Mutating a minibinder against an S-protein homolog from Vigna

A phenylalanine lay on a strand of the target, an S-protein homolog from Vigna, offering a binder an aromatic ring with backbone hydrogen-bonding groups on either side. Every structure and effect on binding described here came from a prediction model, not from a laboratory test.

The target sequence: MMDSISKMMRILCWLLILASELRRSESSDQFLPHSVAVKIANMLTLKQLTLHCRDKNHDLGIATINVGESFVFYVNPNFFLDKTLYYCRFIWKDANHRFDIYVQHRDHVCNNNVCSWQIFEKRPCDVSFGVLVRKCYVWPTNNTLSS

The starting 65-residue minibinder: MIILISKEIVPFYKKDEDDDDGGEKLYMIAREEYVVFDENGEPEKLILEIRDKDGNLLYKKEEEL

A model of the two together, with the target as the first chain:
């Protein structure tokens, strides 16, 4: 009666439980480094957002999300001294932007191990500490204009 | 009436045992939450669904309010 569907559900439940447990734990955890959730919400005006996130060792694949939907991945802060960095390409009609979505020395653990981003046409905004105190950045100049 | 209140796309890695050189494979799942309203407009049920990239239902849980 137990099959591969049951195994997959246990793994998915583990991921969800782990994310929830990390979000609730404010105490120092001596045996595990804290995982940080990175949440990226599509706030474009009536456009799908295509994104492709990666770091040096992990490629998180290409995902397309509708307005109001989110892409969520997890960062393990136990990386080496060369500083944890995830970047994404954000693509929609007539746009292709690269942005460093997680930078360890900039972001650390954000708000209780959750870094929340809202993606607008004009700027990516960090809303980890609330939408009323959002911190918006400027889309970097594309490297195709390389100087 | 059933209203989608949250949808999140989550990547994860899983080792594919049939691929002798591939190591881990990347998978995508969608975590969807719904609220069901009764005839009086009161919320009566929460629904959690987890689906794969092809839309196949992997897990479903319902909770009465």
């Amino acid at each position: 009666m137990m099959d591969s569907i049951s195994k997959m559900m246990r793994i998915l439940c583990w991921l969800l439980i782990l994310a929830s447990e990390l979000r609730r734990s404010e105490s120092s955890d001596q045996f595990l480094p804290h995982s940080v959730a990175v949440k990226i919400a599509n706030m474009l005006t009536l456009k799908q957002l295509t994104l492709h996130c990666r770091d040096k060792n992990h490629d998180l694949g290409i995902a397309t999300i509708n307005v109001g939907e989110s892409f969520v991945f997890y960062v393990n802060p136990n990386f080496f001294l060369d500083k944890t960095l995830y970047y994404c390409r954000f693509i929609w009609k007539d746009a292709n932007h690269r942005f460093d979505i997680y930078v360890q020395h900039r972001d650390h653990v954000c708000n209780n191990n959750v870094c929340s981003w809202q993606i607008f046409e004009k700027r990516p905004c960090d809303v980890s500490f609330g939408v009323l105190v959002r911190k918006c950045y400027v889309w970097p100049t594309n490297n195709t204009l390389s100087s | 009436m059933i209203i989608l209140i949250s949808k999140e796309i989550v990547p994860f890695y899983k080792k594919d045992e049939d691929d002798d050189d591939g190591g881990e494979k990347l998978y995508m799942i969608a975590r969807e939450e719904y609220v069901v309203f009764d005839e009086n407009g009161e919320p009566e049920k929460l629904i959690l669904e987890i689906r794969d990239k092809d839309g196949n239902l992997l897990y479903k849980k319902e909770e009465e309010l």

The binder's first strand paired with that target strand through backbone hydrogen bonds from binder Lys7 and Ile9. The binder's Ile9, Pro11 and Met28 gathered around the ring, target Phe71, while its Tyr13 and Leu26 met the target loop spanning His58 to Ile62. Each candidate was compared with its parent, the best design up to that point.

The first candidate, with lysine in place of Tyr13 and threonine in place of Met28, was predicted to be a far weaker binder than its parent. Tyr13 had rested against target His58 and hydrogen-bonded to the backbone of target Asp59, while Met28, on the second strand, had covered target Gly61 and Phe71. No reliable pose emerged, and the effects of the two mutations could not be separated.

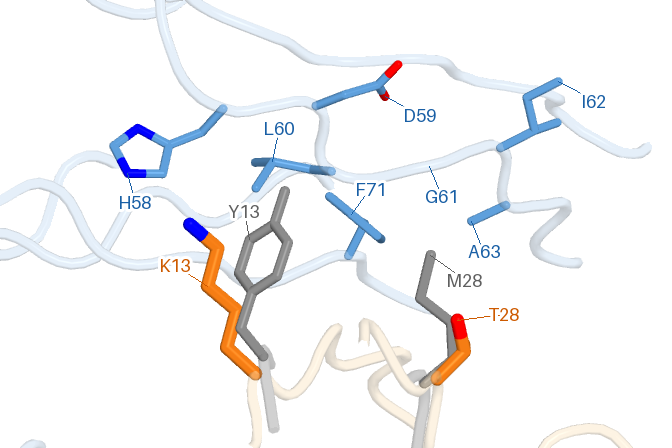
Lysine and threonine (orange) in place of Tyr13 and Met28 (gray), laid onto the parent's pose near target His58, Asp59, Gly61 and Phe71 (blue). Here and below, any dashes link polar atoms that lie close in one sampled model; the text goes by what most predictions agree on, which may be fewer bonds.

The candidate with tryptophan in place of Pro11 and histidine in place of Ile29 was expected to bind far less tightly. Pro11 had nestled among target Leu60, Phe71 and Phe73, whereas Ile29, on the second strand, had no lasting contact. The model could not place this binder with confidence. Tryptophan may have been too bulky, although neither mutation was tried alone.

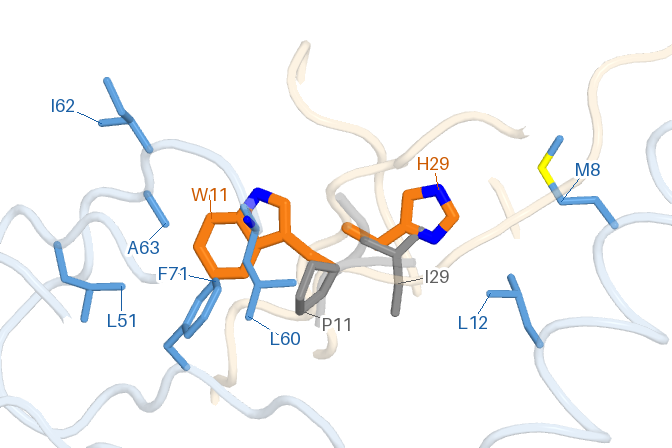
Tryptophan and histidine in place of Pro11 and Ile29, laid onto the parent's pose, with target Met8, Leu12, Leu60 and Phe71.

With histidine in place of Lys7, predicted binding worsened greatly. The lysine had lain along target Glu69 and formed a salt bridge with it. Histidine, shorter and mostly uncharged, probably could not reproduce that pairing, and the binder's position became uncertain.

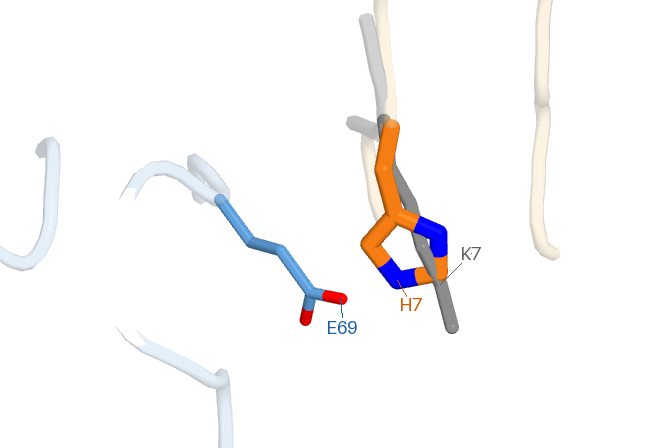
Histidine in place of binder Lys7, beside target Glu69.

In terms of modelled binding, valine in place of Tyr59 was neither a gain nor a loss. The pose moved, but neither side chain at this fourth-strand position held steadily to the target. The parent was kept.

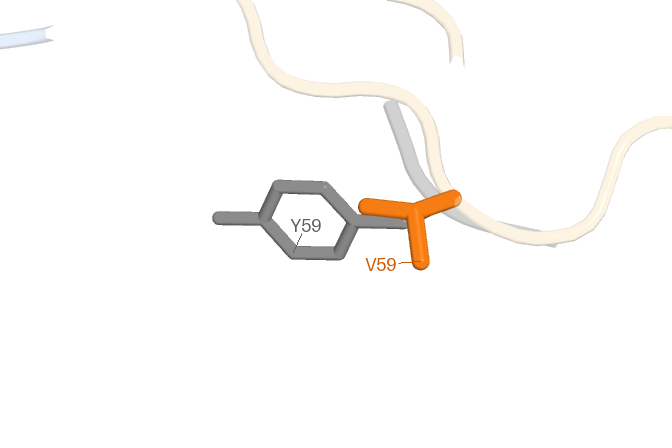
Valine in place of Tyr59, with the parent laid onto the new pose and no target residue nearby.

Glutamine in place of Met28, together with isoleucine in place of Arg31, seemed to hurt predicted binding badly. Met28 had leaned on target Gly61 and Phe71, while Arg31, further along the second strand, had no regular partner on the target. The candidate yielded no trustworthy complex, and either mutation might have been responsible.

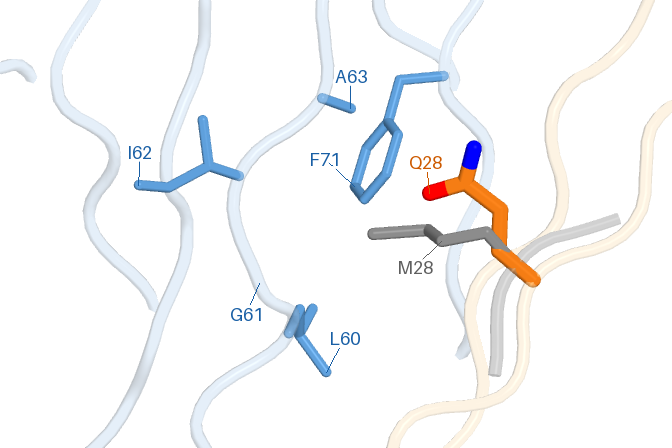
Glutamine in place of Met28, laid onto the parent's pose near target Leu60, Gly61 and Phe71.

Aspartate in place of Ile9 made a far weaker binder in the prediction. Isoleucine had pressed against target Ile65 and Phe71 while its backbone bonded to target Ser70 and Val72. Burying a charged carboxylate among such nonpolar groups would probably be costly, and no convincing pose remained.

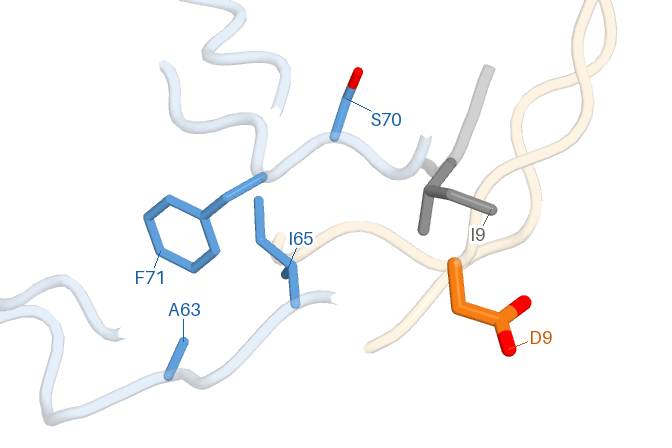
Aspartate in place of Ile9, near target Ile65, Ser70 and Phe71.

The candidate with valine in place of Ile9 and arginine in place of Leu26 was expected to bind much less tightly. Valine shortened the side chain that had met target Ile65 and Phe71, and arginine put a charge where the second strand had touched target Leu60. The binder could not be reliably positioned, and the cost of each mutation remained unknown.

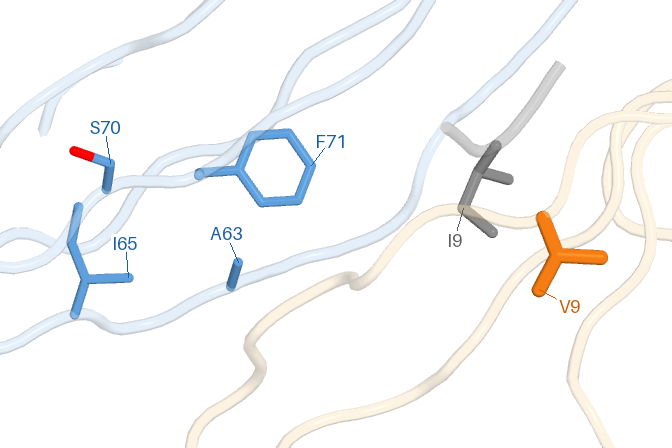
Valine in place of Ile9, near target Ile65, Ser70 and Phe71.

With serine in place of Arg31, computed binding worsened sharply. The pose was no longer dependable, even though the arginine had made no steady target contact in the parent. The contacts did not explain this result, and the starting design remained the parent.

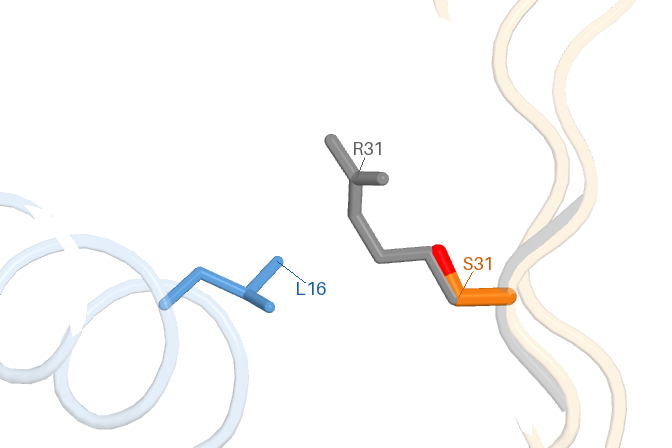
Serine in place of Arg31, laid onto the parent's pose near target Leu16.

In terms of predicted binding, alanine in place of Pro11 was an improvement. Alanine gave up proline's contacts with target Leu60 and Phe73, kept target Phe71, and gained a backbone hydrogen bond to target Val72. Proline lacks an amide hydrogen, so replacing it probably let the strand pairing extend. As the pose shifted, binder Ile3 reached target Leu15, binder Tyr13 reached target Leu60, and binder Glu24 bonded to target His58, while binder Met28 left target Gly61. This candidate became the parent.

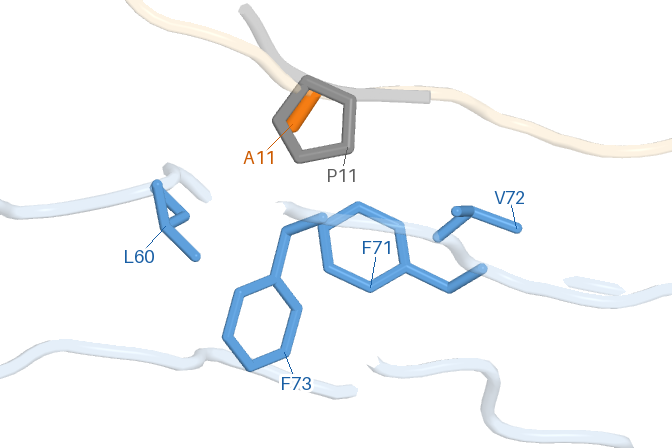
Alanine in place of Pro11, with the parent laid onto the new pose, near target Leu60, Phe71, Val72 and Phe73.

Lysine in place of Tyr13, now on its own, seemed to hurt modelled binding. Lysine still lay against target His58 and even hydrogen-bonded to it, but lost tyrosine's hold on target Leu60 and the Asp59 backbone. Contacts gained elsewhere, binder Ile5 with target Leu22 and binder Met28 with target Gly61, did not compensate. The broad ring apparently suited this loop better, and it stayed.

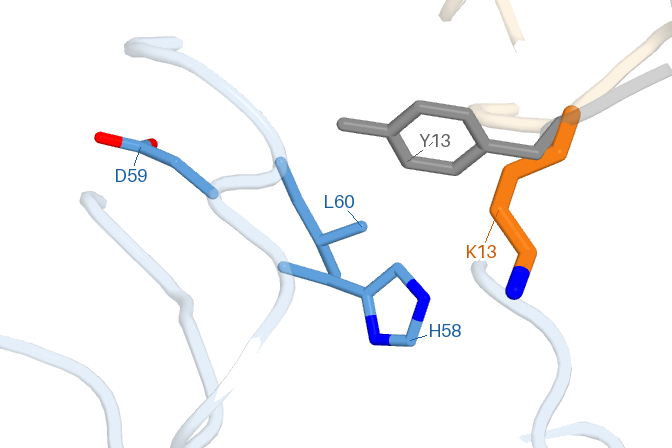
Lysine in place of Tyr13, beside target His58, Asp59 and Leu60.

The candidate with leucine in place of Glu24 and glutamine in place of Met28 was predicted to be a stronger binder. Position 24, on the second strand, lost its hydrogen bond to target His58. Position 28 traded contact with target Phe71 for a hydrogen bond to the backbone of target Leu60, a plausible use for an amide beside a loop. Neither mutation could be credited alone, and both were carried forward. Taken with the serine result, this suggested that losing Arg31 had harmed the earlier glutamine candidate, though the parent had also changed.

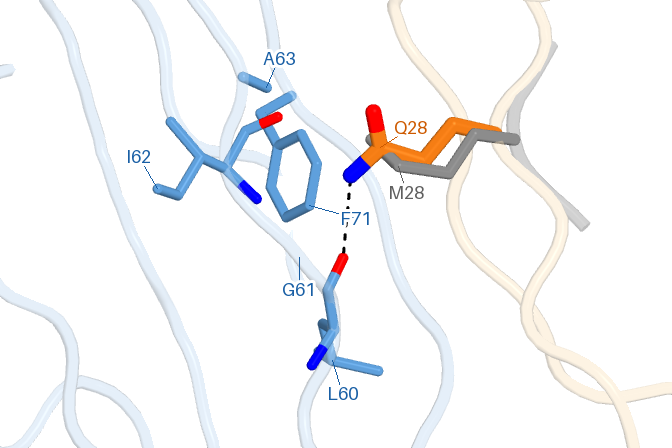
Glutamine in place of Met28, near target Leu60, Ile62 and Phe71.

The candidate with leucine in place of Ile5 was expected to bind about as well as the parent. This first-strand side chain moved from target Leu22 to target Leu18, apparently an even exchange of nonpolar partners along a helix. The mutation was not kept.

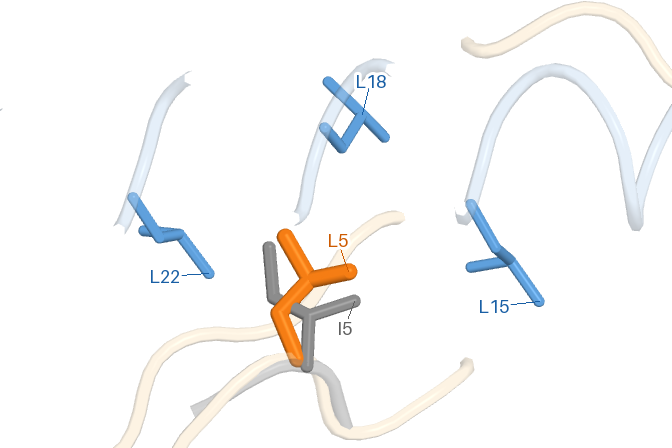
Leucine in place of Ile5, near target Leu15, Leu18 and Leu22.

With proline in place of Glu17, computed binding held. Neither residue engaged the target consistently, and this binder loop seemed to accept the stiffer backbone. The parent stayed as it was.

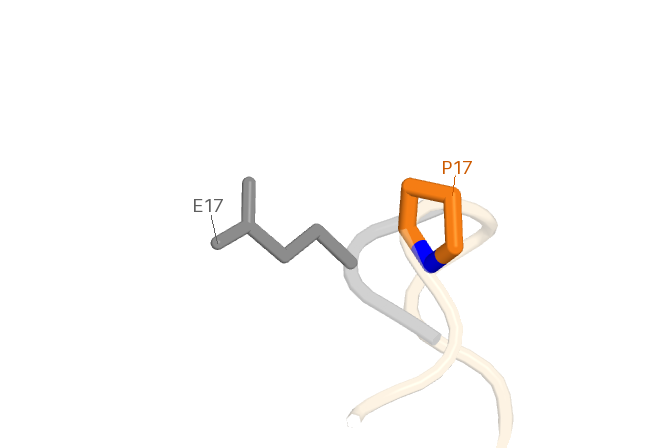
Proline in place of Glu17, with no target residue nearby.

In terms of modelled binding, valine in place of Glu33 was a step forward. The glutamate had only grazed target Leu22, and valine merely brushed target Trp14 and Leu15, so direct contact explained little. The binder shifted, bringing its Val10 against target Glu26, Val72 and Tyr74, while its Ile3 left target Leu15 and its Phe37 left target Ile11 and Trp14. Valine may have steadied the second strand or removed an awkward charge near a nonpolar helix face. It was carried forward.

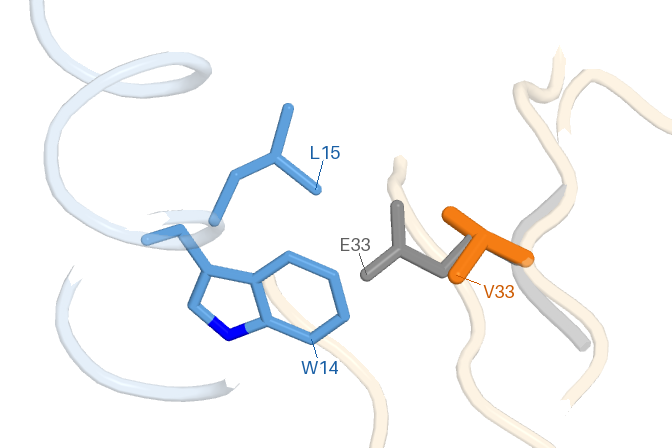
Valine in place of Glu33, with the parent laid onto the new pose, near target Trp14 and Leu15.

Threonine in place of Ile9 seemed to do little to predicted binding. It preserved the strand pairing and the contact with target Phe71, but lost target Ile65. Elsewhere, binder Leu65 met target Arg10, and binder Val10 left target Tyr74. Being uncharged and branched like isoleucine probably made threonine tolerable where aspartate, in an earlier parent, had not been. Isoleucine was retained.

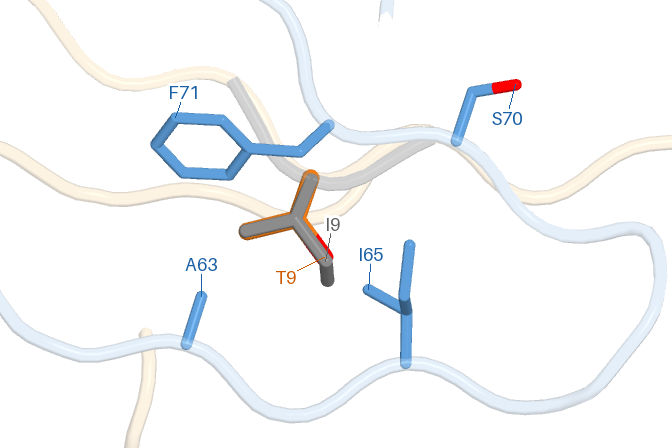
Threonine in place of Ile9, near target Ile65, Ser70 and Phe71.

Aspartate in place of Glu63 gave about an equally effective binder in the model. The shorter fourth-strand side chain lost its salt bridge to target Arg10, but stayed against target Trp14 and hydrogen-bonded to it. New contacts from binder Val33, Pro43 and Leu65 to target Leu15, Lys7 and Arg10, respectively, may have offset any loss. The parent was unchanged.

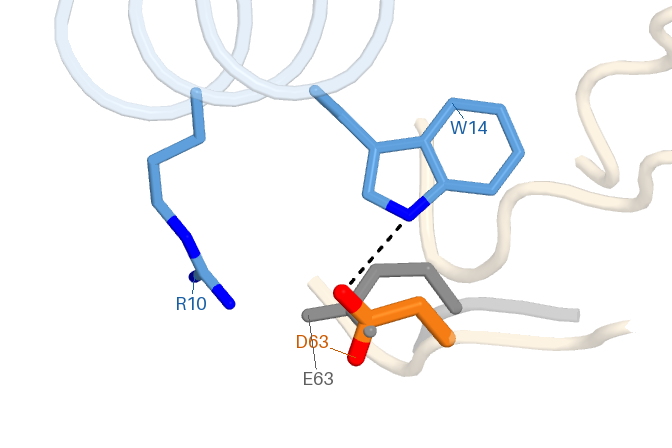
Aspartate in place of Glu63, beside target Arg10 and Trp14.

The candidate with lysine in place of Glu63 was expected to bind about as tightly as the parent. Contact with target Trp14 persisted without the salt bridge to target Arg10, suggesting that charge mattered little here. Binder Ile50 gained target Leu22, while binder Ile9 lost target Ile65 and binder Lys14 lost its bond to the backbone of target Ser25. Glutamate was kept.

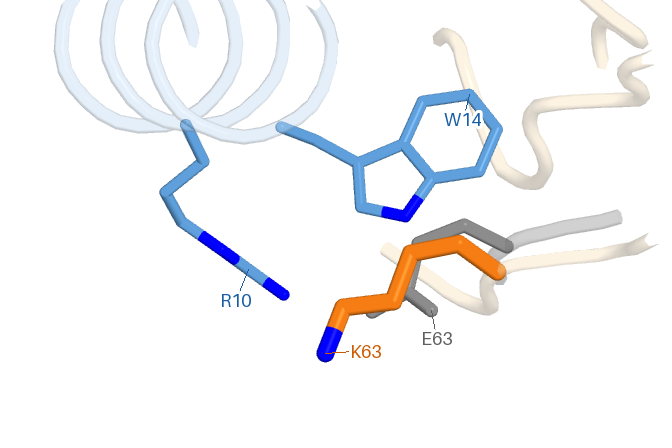
Lysine in place of Glu63, beside target Arg10 and Trp14.

The best design overall carried alanine in place of Pro11, leucine in place of Glu24, glutamine in place of Met28 and valine in place of Glu33. It was predicted to bind far better than the start, with a confidently modelled interface.

Its sequence: MIILISKEIVAFYKKDEDDDDGGLKLYQIAREVYVVFDENGEPEKLILEIRDKDGNLLYKKEEEL

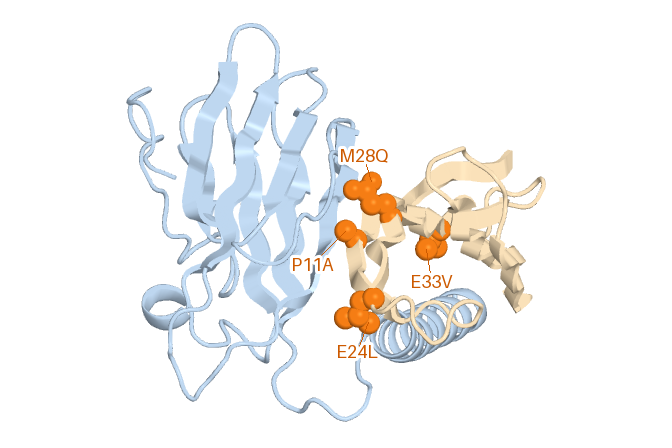
The final complex, with the target pale blue, the binder pale orange and the side chains that differ from the start as orange spheres.

Above all, the predictions favored a first strand that paired with target Ser70 and Val72. On the binder, that meant lysine at 7 beside target Glu69, an uncharged branched residue at 9 against target Phe71, and at 11 a small residue with a free backbone amide. The target loop was best served by binder Tyr13 and Leu26, with Gln28, which arrived alongside Leu24, bonding to the backbone of target Leu60 and Ile62.

Toward the target helices, the predictions favored valine at binder position 33 and arginine at 31, which in the final complex touched target Leu22 and formed a salt bridge with target Glu26. Binder position 63 accepted either charge against target Trp14. Binder Leu46 and Leu48 also covered that tryptophan, and binder Glu8 paired with target Lys39, though these were never varied. The mutations to avoid were histidine at 7, aspartate at 9, lysine at 13 and serine at 31. Tryptophan at 11 and arginine at 26 were also suspect, but each was seen only alongside another mutation.